The target was a glutaredoxin domain-containing protein from Alcaligenaceae, and the sequence used may be just one domain of it. The site lay toward the C-terminal end of that sequence, where short helices and their adjoining loops present a mix of hydrophobic side chains, acidic side chains and exposed backbone.

Target sequence: MHIALYTTAACDECAKTKAALVARGIRFTERSVAEHQRALVAKGFDGPPVIAFSVESELVTWQGYRQDLIDLLADLIEYGLLPRHGFRDLCDARDAVLTRFQAMQHIRGHQLDADEFFADHGKHPLYRGAVLLDWLGY

The starting design was a 77-residue minibinder: MSLRELGERMARHSKRSGRLYRIAMRKIAQGSPDEPHFYNLLAKLIEKLPELRPSIEKLRELYAESRRRAIAEEARR

In silico complex, binder last:
């Protein structure tokens, strides 16, 4: 998995984000926003820092300093994503990480409305498995 | 109490109890093999609405019947 961090000079949130990634032992490639500005604007980002990576062919991105998401990313790297086809071990599933798309897939598998989940927990690029499991009554 | 009345009571109580009830009813309809999830849903509904315990407990019988039907259908293939 390759993690990109898009930064500018004199950016306090970029410095905080880099420090948080380093503190968690997360390897990343730093890229200049100026050299990638068109692509970032096309994705709807209007300021640094931006984190981007691909996992299981899904692009995950966010902007700003987000310690909560960096902690989930660290656990994703160490423990992996929640398996898309089942909850074989609920203890492991609760500690796992899932993307927003995976959360939507699980919720739709129960024939429920994912917008209800987003209203309850916010619309985030990553979630803790326990959040989804508790919401589904596991 | 009827299943319709039970569902209305769950939905009036909260969004969460309505959601958990809908998941439980779908598991009954499908004869779902995920029995631990089904029984945990009932436990949570009883916890939220203990006065409805007799009605909620009857869902166990509907689920058991649906499970037997699903198992028999699978074995016939």

All structures and effects on binding described here are a model's predictions, and none was measured.

The binder met the target with its second and third helices. From helix 2, Lys15, Arg19 and Arg22 formed salt bridges in the acidic patch made by the target's Glu116 and Asp120, while Arg16 hydrogen-bonded to the backbone of Asp134. Arg19 and Ile23 rested on the target's Leu112, Trp135 and Leu136, and Arg26 reached its Gln111. From helix 3, His37, Asn40, Leu41 and Lys44 gathered around the target's tail, Leu136 to Tyr138. Each mutant was built on the best design so far, the incumbent, and compared with it. Mutations always refer to binder positions.

The first mutant combined L3P, L20F and E65P, and it was favored by the calculation. In helix 2, Leu20 had only grazed the target's Trp135, Leu136 and Gly137, whereas Phe20 packed against Leu136 and Gly137. Glycine has no side chain, so it leaves a flat stretch of backbone that an aromatic ring can cover well. Position 3 in helix 1 and position 65 in a loop had no steady contact with the target before or after. That made Phe20 the likeliest contributor, though it was not tested apart from the prolines. All three mutations were carried forward.

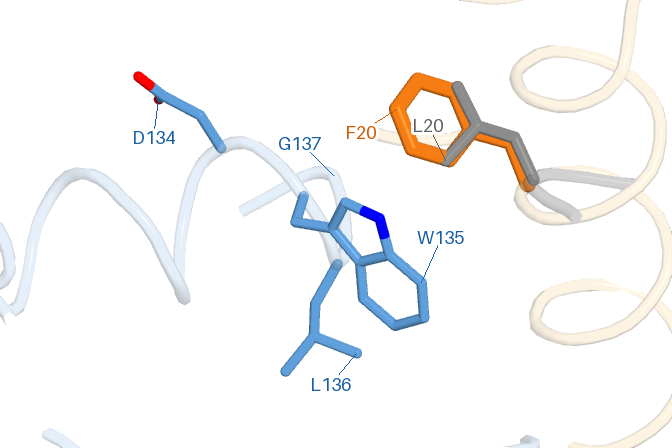
L20F beside target residues Asp134 to Gly137, with the old side chain in gray, the new one in orange and the target's residues in blue. Throughout, dashed lines are the polar contacts of just the one model drawn; some don't hold up in repeat predictions, and the text doesn't count them.

R19Q, D34E and H37T together were strongly disfavored by the calculation. In the incumbent, Arg19 lay against the target's Leu112 and Trp135 and hydrogen-bonded to the Trp135 backbone, though its initial salt bridges no longer appeared as steady contacts. His37 packed against Tyr138 and hydrogen-bonded to it and to the Leu136 backbone, while the loop residue Asp34 merely brushed Tyr138. The model could not place this mutant confidently. Shortening two well-connected side chains was a plausible cause, but their effects could not be separated.

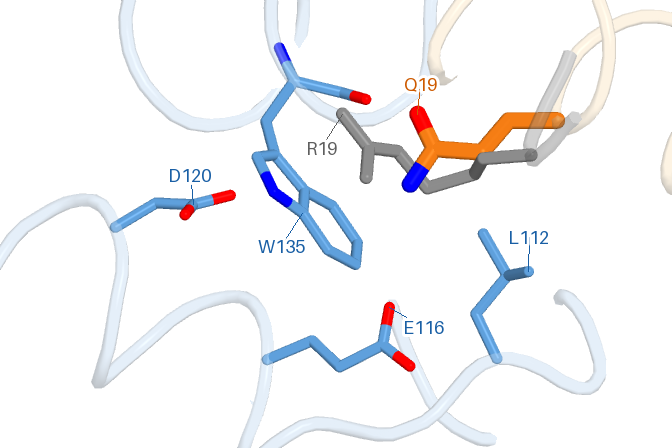
R19Q with the target's Leu112, Glu116, Asp120 and Trp135.

The calculation also heavily disfavored R26M with N40S and L41A. Arg26 had leaned on the target's Gln111 and hydrogen-bonded to it, Asn40 had bonded to the backbone of Gly137 and Tyr138, and Leu41 had covered Gly137. Methionine lacks arginine's hydrogen-bond donors, and serine and alanine reach less far than the residues they replaced. No reliable pose emerged, and any of the three might have been responsible.

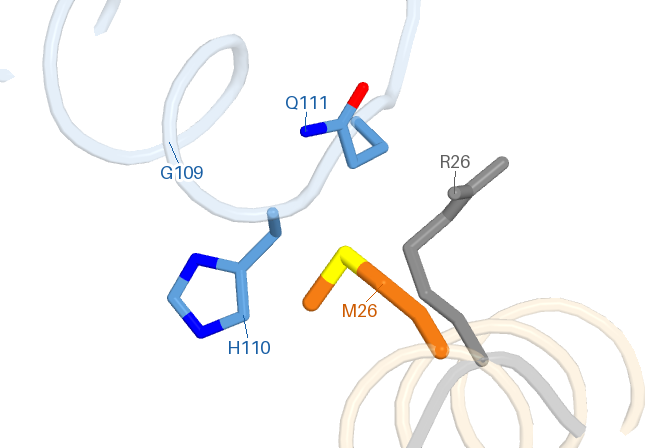
R26M near the target's Gly109, His110 and Gln111.

F20H, made alone, was disfavored by a wide margin. His20 still packed against the target's Gly137 and made new hydrogen bonds to the backbone of Trp135 and Gly137, but it lost the phenylalanine's contact with Leu136. Elsewhere, Arg26 gained a bond to the target's His110 backbone and Arg16 lost its bond to Asp134. The likely lesson was that position 20 needed nonpolar coverage. A polar ring must shed water to be buried, and its new hydrogen bonds may not repay that cost.

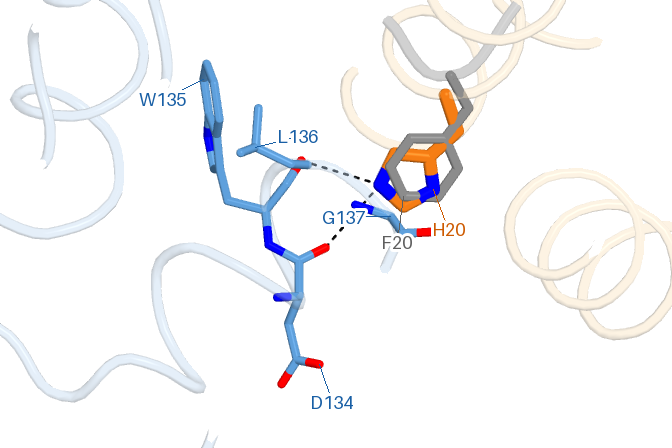
F20H against the target's Asp134, Trp135, Leu136 and Gly137.

A mutant carrying F20Y, N40H and R77A was disfavored by the calculation. Tyr20 kept the packing on the target's Leu136 and Gly137 and added a hydrogen bond to the Asp134 backbone, while Arg16 lost its own bond there. His40 packed against Tyr138 and kept the bond to its backbone, but not the one to Gly137, and Lys44 also came away from Gly137. Ala77 removed a positive charge from near the target's Arg88. A buried hydroxyl or a looser hold on Gly137 could have explained the result, but neither was isolated.

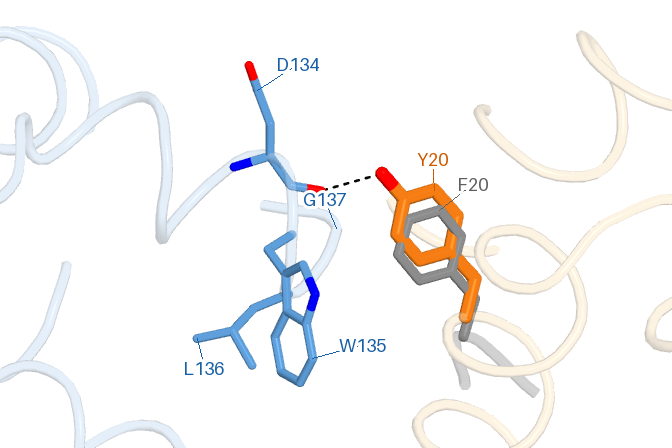
F20Y alongside target residues Asp134 to Gly137.

With Q30M, the calculation saw essentially no difference. Gln30, in helix 2, had barely reached the target's Gln111, and Met30 made no steady contact. Arg26 lost its hydrogen bond to Gln111 as well, which suggested that this bond was not critical. The incumbent stayed.

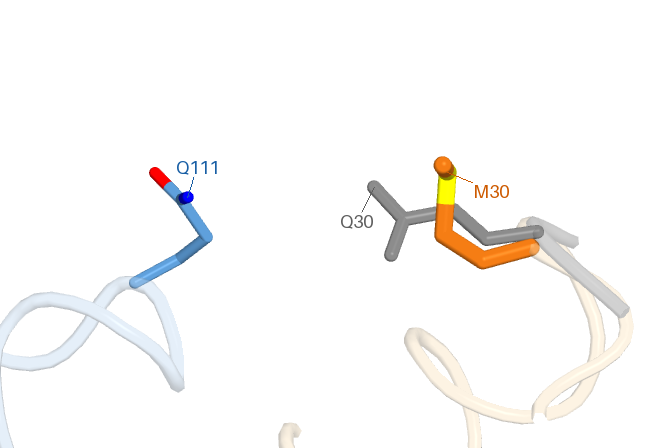
Q30M and the target's Gln111.

R77K was likewise neither favored nor disfavored. Arg77, at the binder's C-terminus, had sat near the like-charged Arg88 of the target, while Lys77 had no steady contact. Arg26 picked up a hydrogen bond to the target's His110 backbone. Neither shift seemed to matter much, and the mutation was not kept.

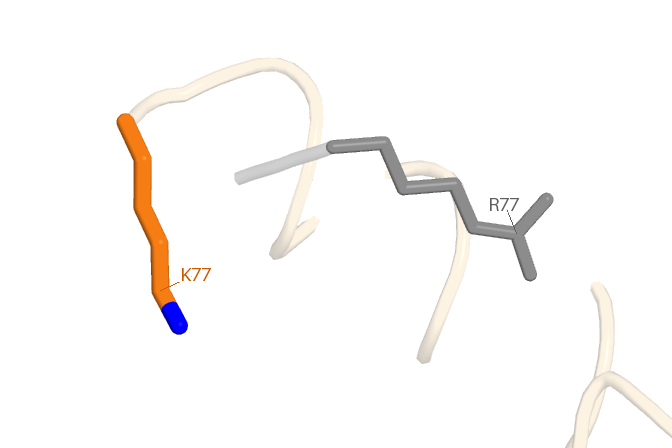
R77K, with the old binder laid onto the new pose and no target residue close enough to draw.

The combination of D34M, H37M and N40L was strongly disfavored, and the model found no convincing placement for it. Asp34 had been marginal, but His37 and Asn40 had supplied helix 3's hydrogen bonds to the target's Leu136, Gly137 and Tyr138. Methionine and leucine side chains cannot stand in for those bonds. The exposed backbone of the tail probably needed a polar partner, although three simultaneous mutations could not show which position mattered most.

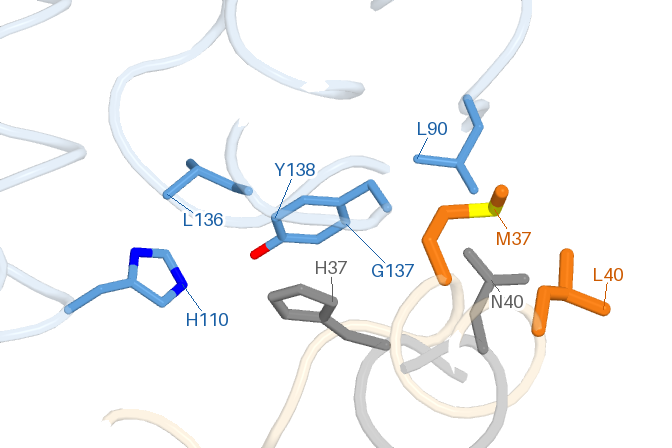
H37M and N40L, with the mutant laid onto the earlier design's pose, near the target's Leu90, His110, Leu136, Gly137 and Tyr138.

R19I, I23V and R77E made up another mutant, which the calculation disfavored sharply. Arg19 and Ile23 had jointly covered the target's Leu112, Trp135 and Leu136. Isoleucine at 19 could not offer the bond to the Trp135 backbone, and valine at 23 was a carbon short of the original. Glu77 might in principle have attracted the target's Arg88, but without a dependable pose there was no evidence that it did. The helix 2 mutations were the more obvious suspects.

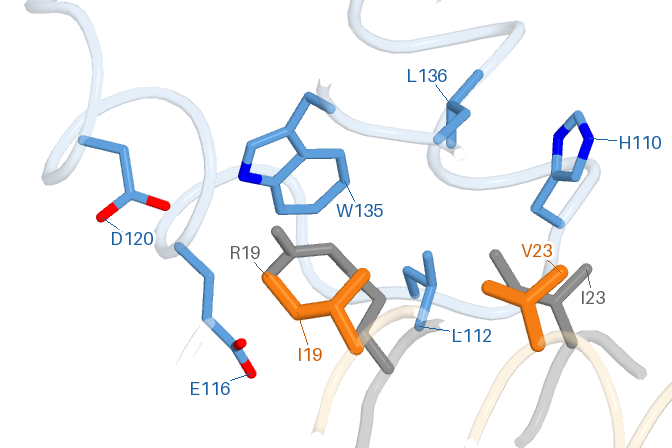
R19I and I23V among the target's His110, Leu112, Glu116, Asp120, Trp135 and Leu136.

The single mutation R16E was favored by the calculation. Arg16, in helix 2, had hydrogen-bonded to the backbone of the target's Asp134, and Glu16 only skimmed that residue. The contacts did not explain the gain, since a bond was lost and an acid now sat near another acid. One untested possibility was that glutamate eased the crowding of positive charges on this helix. The result also made the loss of the Arg16 bond an unlikely explanation for the His20 and Tyr20 outcomes. Glu16 joined the incumbent.

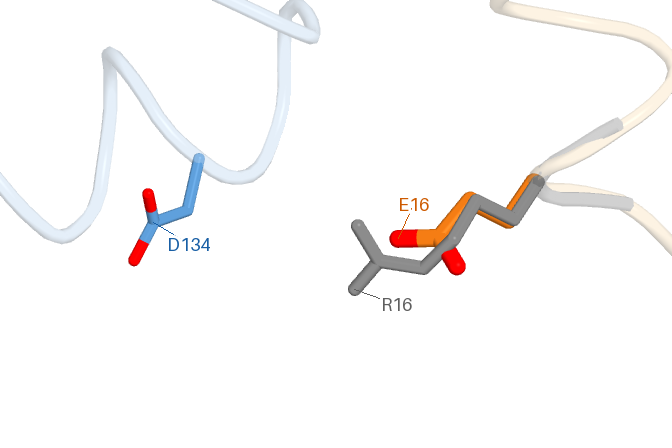
R16E next to the target's Asp134.

Making N40T, E47A and K48A in helix 3 left the calculation indifferent. Thr40 gave up the asparagine's hydrogen bonds to the target's Gly137 and Tyr138 backbone and packed against Tyr138 instead. Positions 47 and 48 had no steady contact with the target in either form. Packing may have made up for the lost bonds, but with no net gain the mutations were dropped.

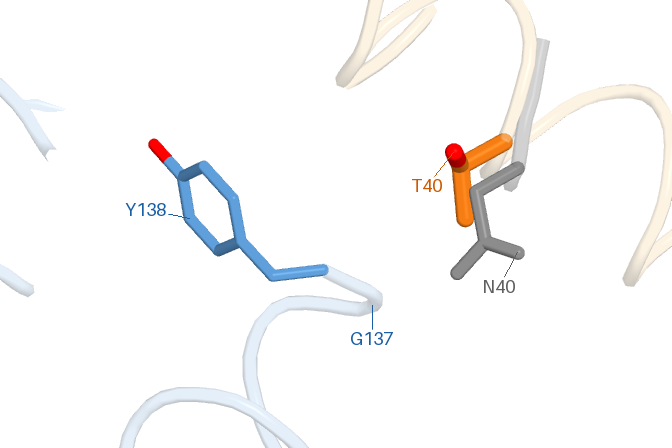
N40T with the target's Gly137 and Tyr138.

M10L came out level with the incumbent and was not retained. Neither methionine nor leucine at this helix 1 position made steady contact with the target, so a swap between similar hydrophobic residues had little to act on.

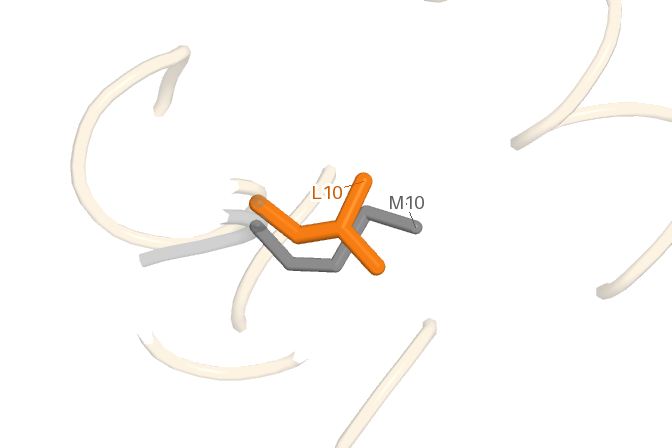
M10L, with no target residue near enough to be drawn.

R19L by itself was heavily disfavored by the calculation. Leu19 still packed against the target's Leu112 and Trp135, but the hydrogen bond to the Trp135 backbone was gone. Arginine offers a greasy stem and a charged, hydrogen-bonding tip, and leucine mimics only the stem. The tip therefore appeared to be important, through that bond and perhaps through general attraction to the target's nearby Glu116 and Asp120. This also gave a plausible explanation for the earlier mutants that had lost Arg19.

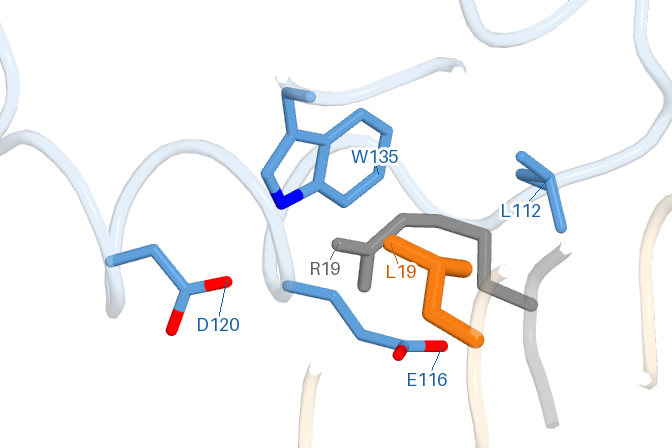
R19L facing the target's Leu112, Glu116, Asp120 and Trp135.

Tested on its own, N40T was about neutral. Once again, packing against the target's Tyr138 replaced the hydrogen bonds to the Gly137 and Tyr138 backbone. Asparagine was thus not indispensable here, which hinted that His37 had been the greater loss when both were mutated together. The incumbent kept Asn40.

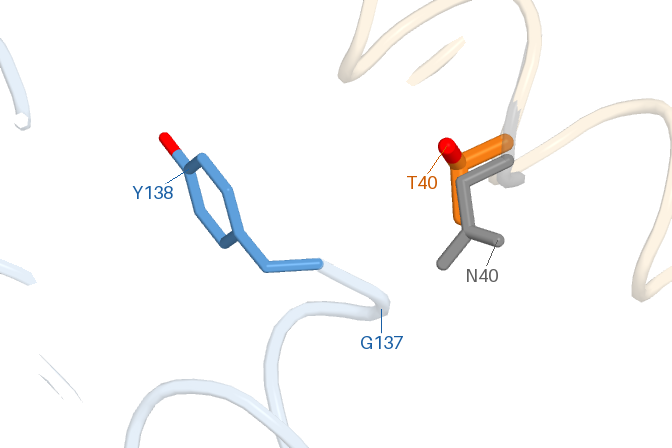
N40T as a single mutation, beside the target's Gly137 and Tyr138.

The calculation strongly disfavored the trio R19M, F20R and L41E, and gave it no trustworthy pose. Methionine removed the polar tip with which Arg19 had bonded to the target's Trp135 backbone. The other two mutations put charges where Phe20 had covered Leu136 and Gly137 and where Leu41 had covered Gly137. Burying charge on that surface would probably be costly, but the loss of Arg19 might have sufficed.

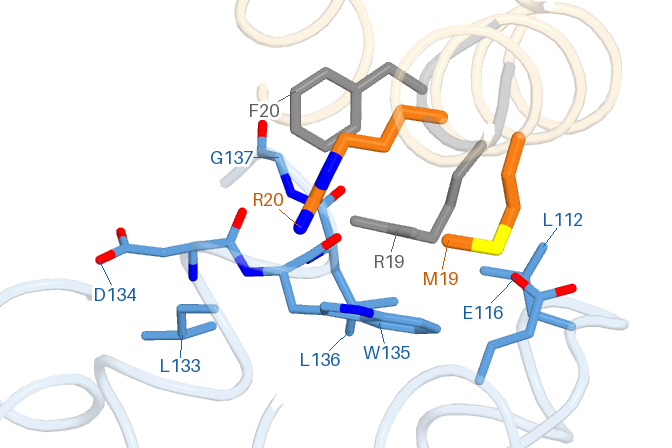
R19M and F20R, with the mutant laid onto the earlier design's pose, near the target's Leu112, Glu116 and Leu133 to Gly137.

R12A made no appreciable difference to the calculation and was left out. Arg12, in helix 1, had no steady target contact, and neither did Ala12. Simply removing a positive charge from the binder was evidently not enough to repeat the effect of R16E.

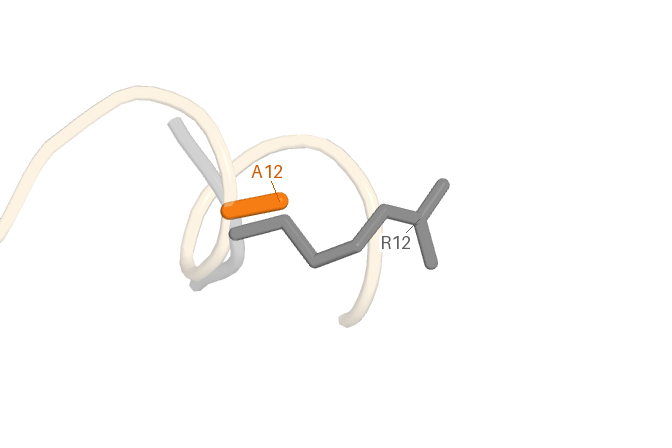
R12A, where no target residue is close enough to show.

For D34N the calculation again showed no preference. Asp34 had lightly touched the target's Tyr138 from its loop, and Asn34 lightly touched both Tyr138 and Phe87. The charge at this peripheral position seemed unimportant, and the incumbent was unchanged.

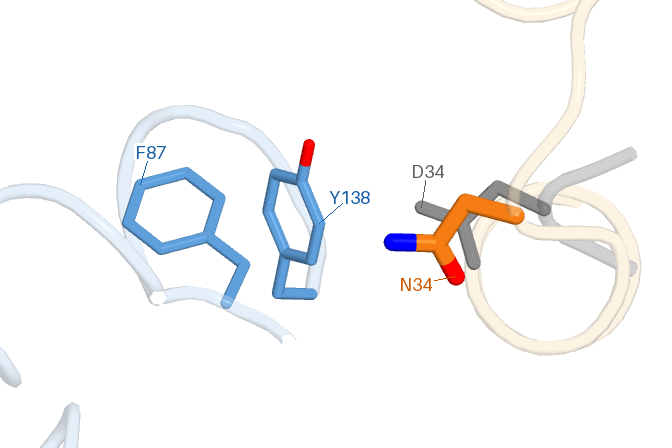
D34N with the target's Phe87 and Tyr138.

R19A, R26T and D34M were, as a group, strongly disfavored. Alanine stripped away both the stem that had lain on the target's Leu112 and Trp135 and the tip that had bonded to the Trp135 backbone. Threonine was probably too short to reach Gln111 as Arg26 had, while Asp34 had little contact to lose. The model could not settle on a pose. Given R19L, position 19 was the leading suspect, so little could be concluded about the other two.

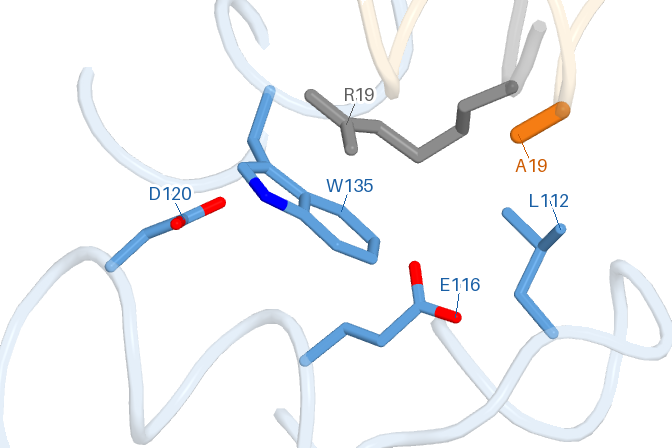
R19A, with the mutant laid onto the earlier design's pose, by the target's Leu112, Glu116, Asp120 and Trp135.

The lone mutation K44S was disfavored by a large margin and left the binder without a well-defined placement. Lys44, in helix 3, had shown only packing against the target's Gly137, a contact that looked modest. Its long side chain may have helped enclose the tail, or its charge may have complemented the carboxylate that ends the modelled target chain. No salt bridge was seen, however, and the contacts alone did not account for so large an effect.

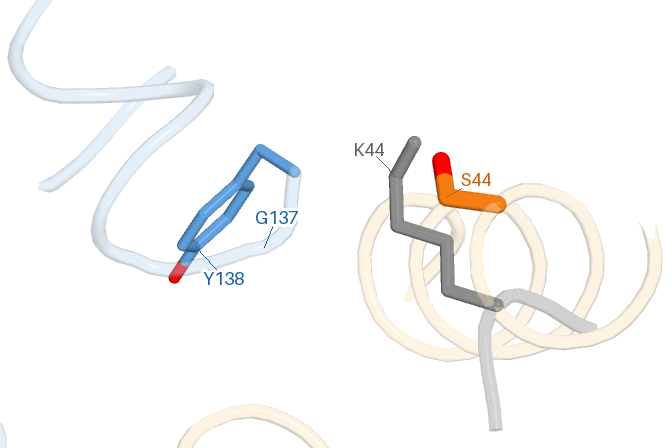
K44S near the target's Gly137 and Tyr138.

The best design overall carried L3P, R16E, L20F and E65P. The calculation favored it strongly over the starting design, and its interface was predicted with confidence.

Final sequence: MSPRELGERMARHSKESGRFYRIAMRKIAQGSPDEPHFYNLLAKLIEKLPELRPSIEKLRELYAPSRRRAIAEEARR

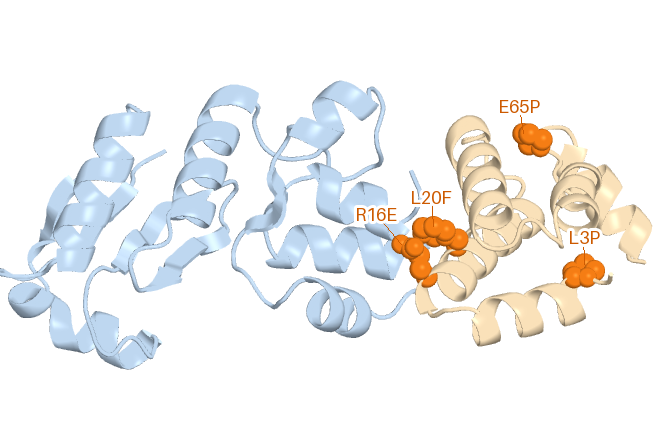
The whole final complex, with the target in pale blue, the binder in pale orange and the side chains that differ from the start as orange spheres.

Taken together, the predictions favored a binder that covered the target's Leu112, Trp135, Leu136 and Gly137 while giving polar partners to the neighboring backbone. On helix 2, that meant arginine at 19 for both packing and a hydrogen bond, a nonpolar phenylalanine ring at 20, and hydrophobic Ile23 alongside, with Arg26 against the target's Gln111. Glutamate was preferred to arginine at 16, for unclear reasons. On helix 3, the favored arrangement had His37 bonding to the target's tail, asparagine or threonine at 40, and Leu41 and the long Lys44 over Gly137. Support was most direct for positions 19, 20 and 44, since 23, 26, 37 and 41 were only mutated in combinations.

The predictions argued against replacing Arg19 with a purely hydrophobic residue, putting a polar ring at 20, shortening Lys44, or making 37 and 40 both nonpolar. The starting salt bridges to the target's Glu116 and Asp120 were absent from the final interface, and the single mutations tried at binder positions 10, 12, 30, 34 and 77 made little difference to predicted binding.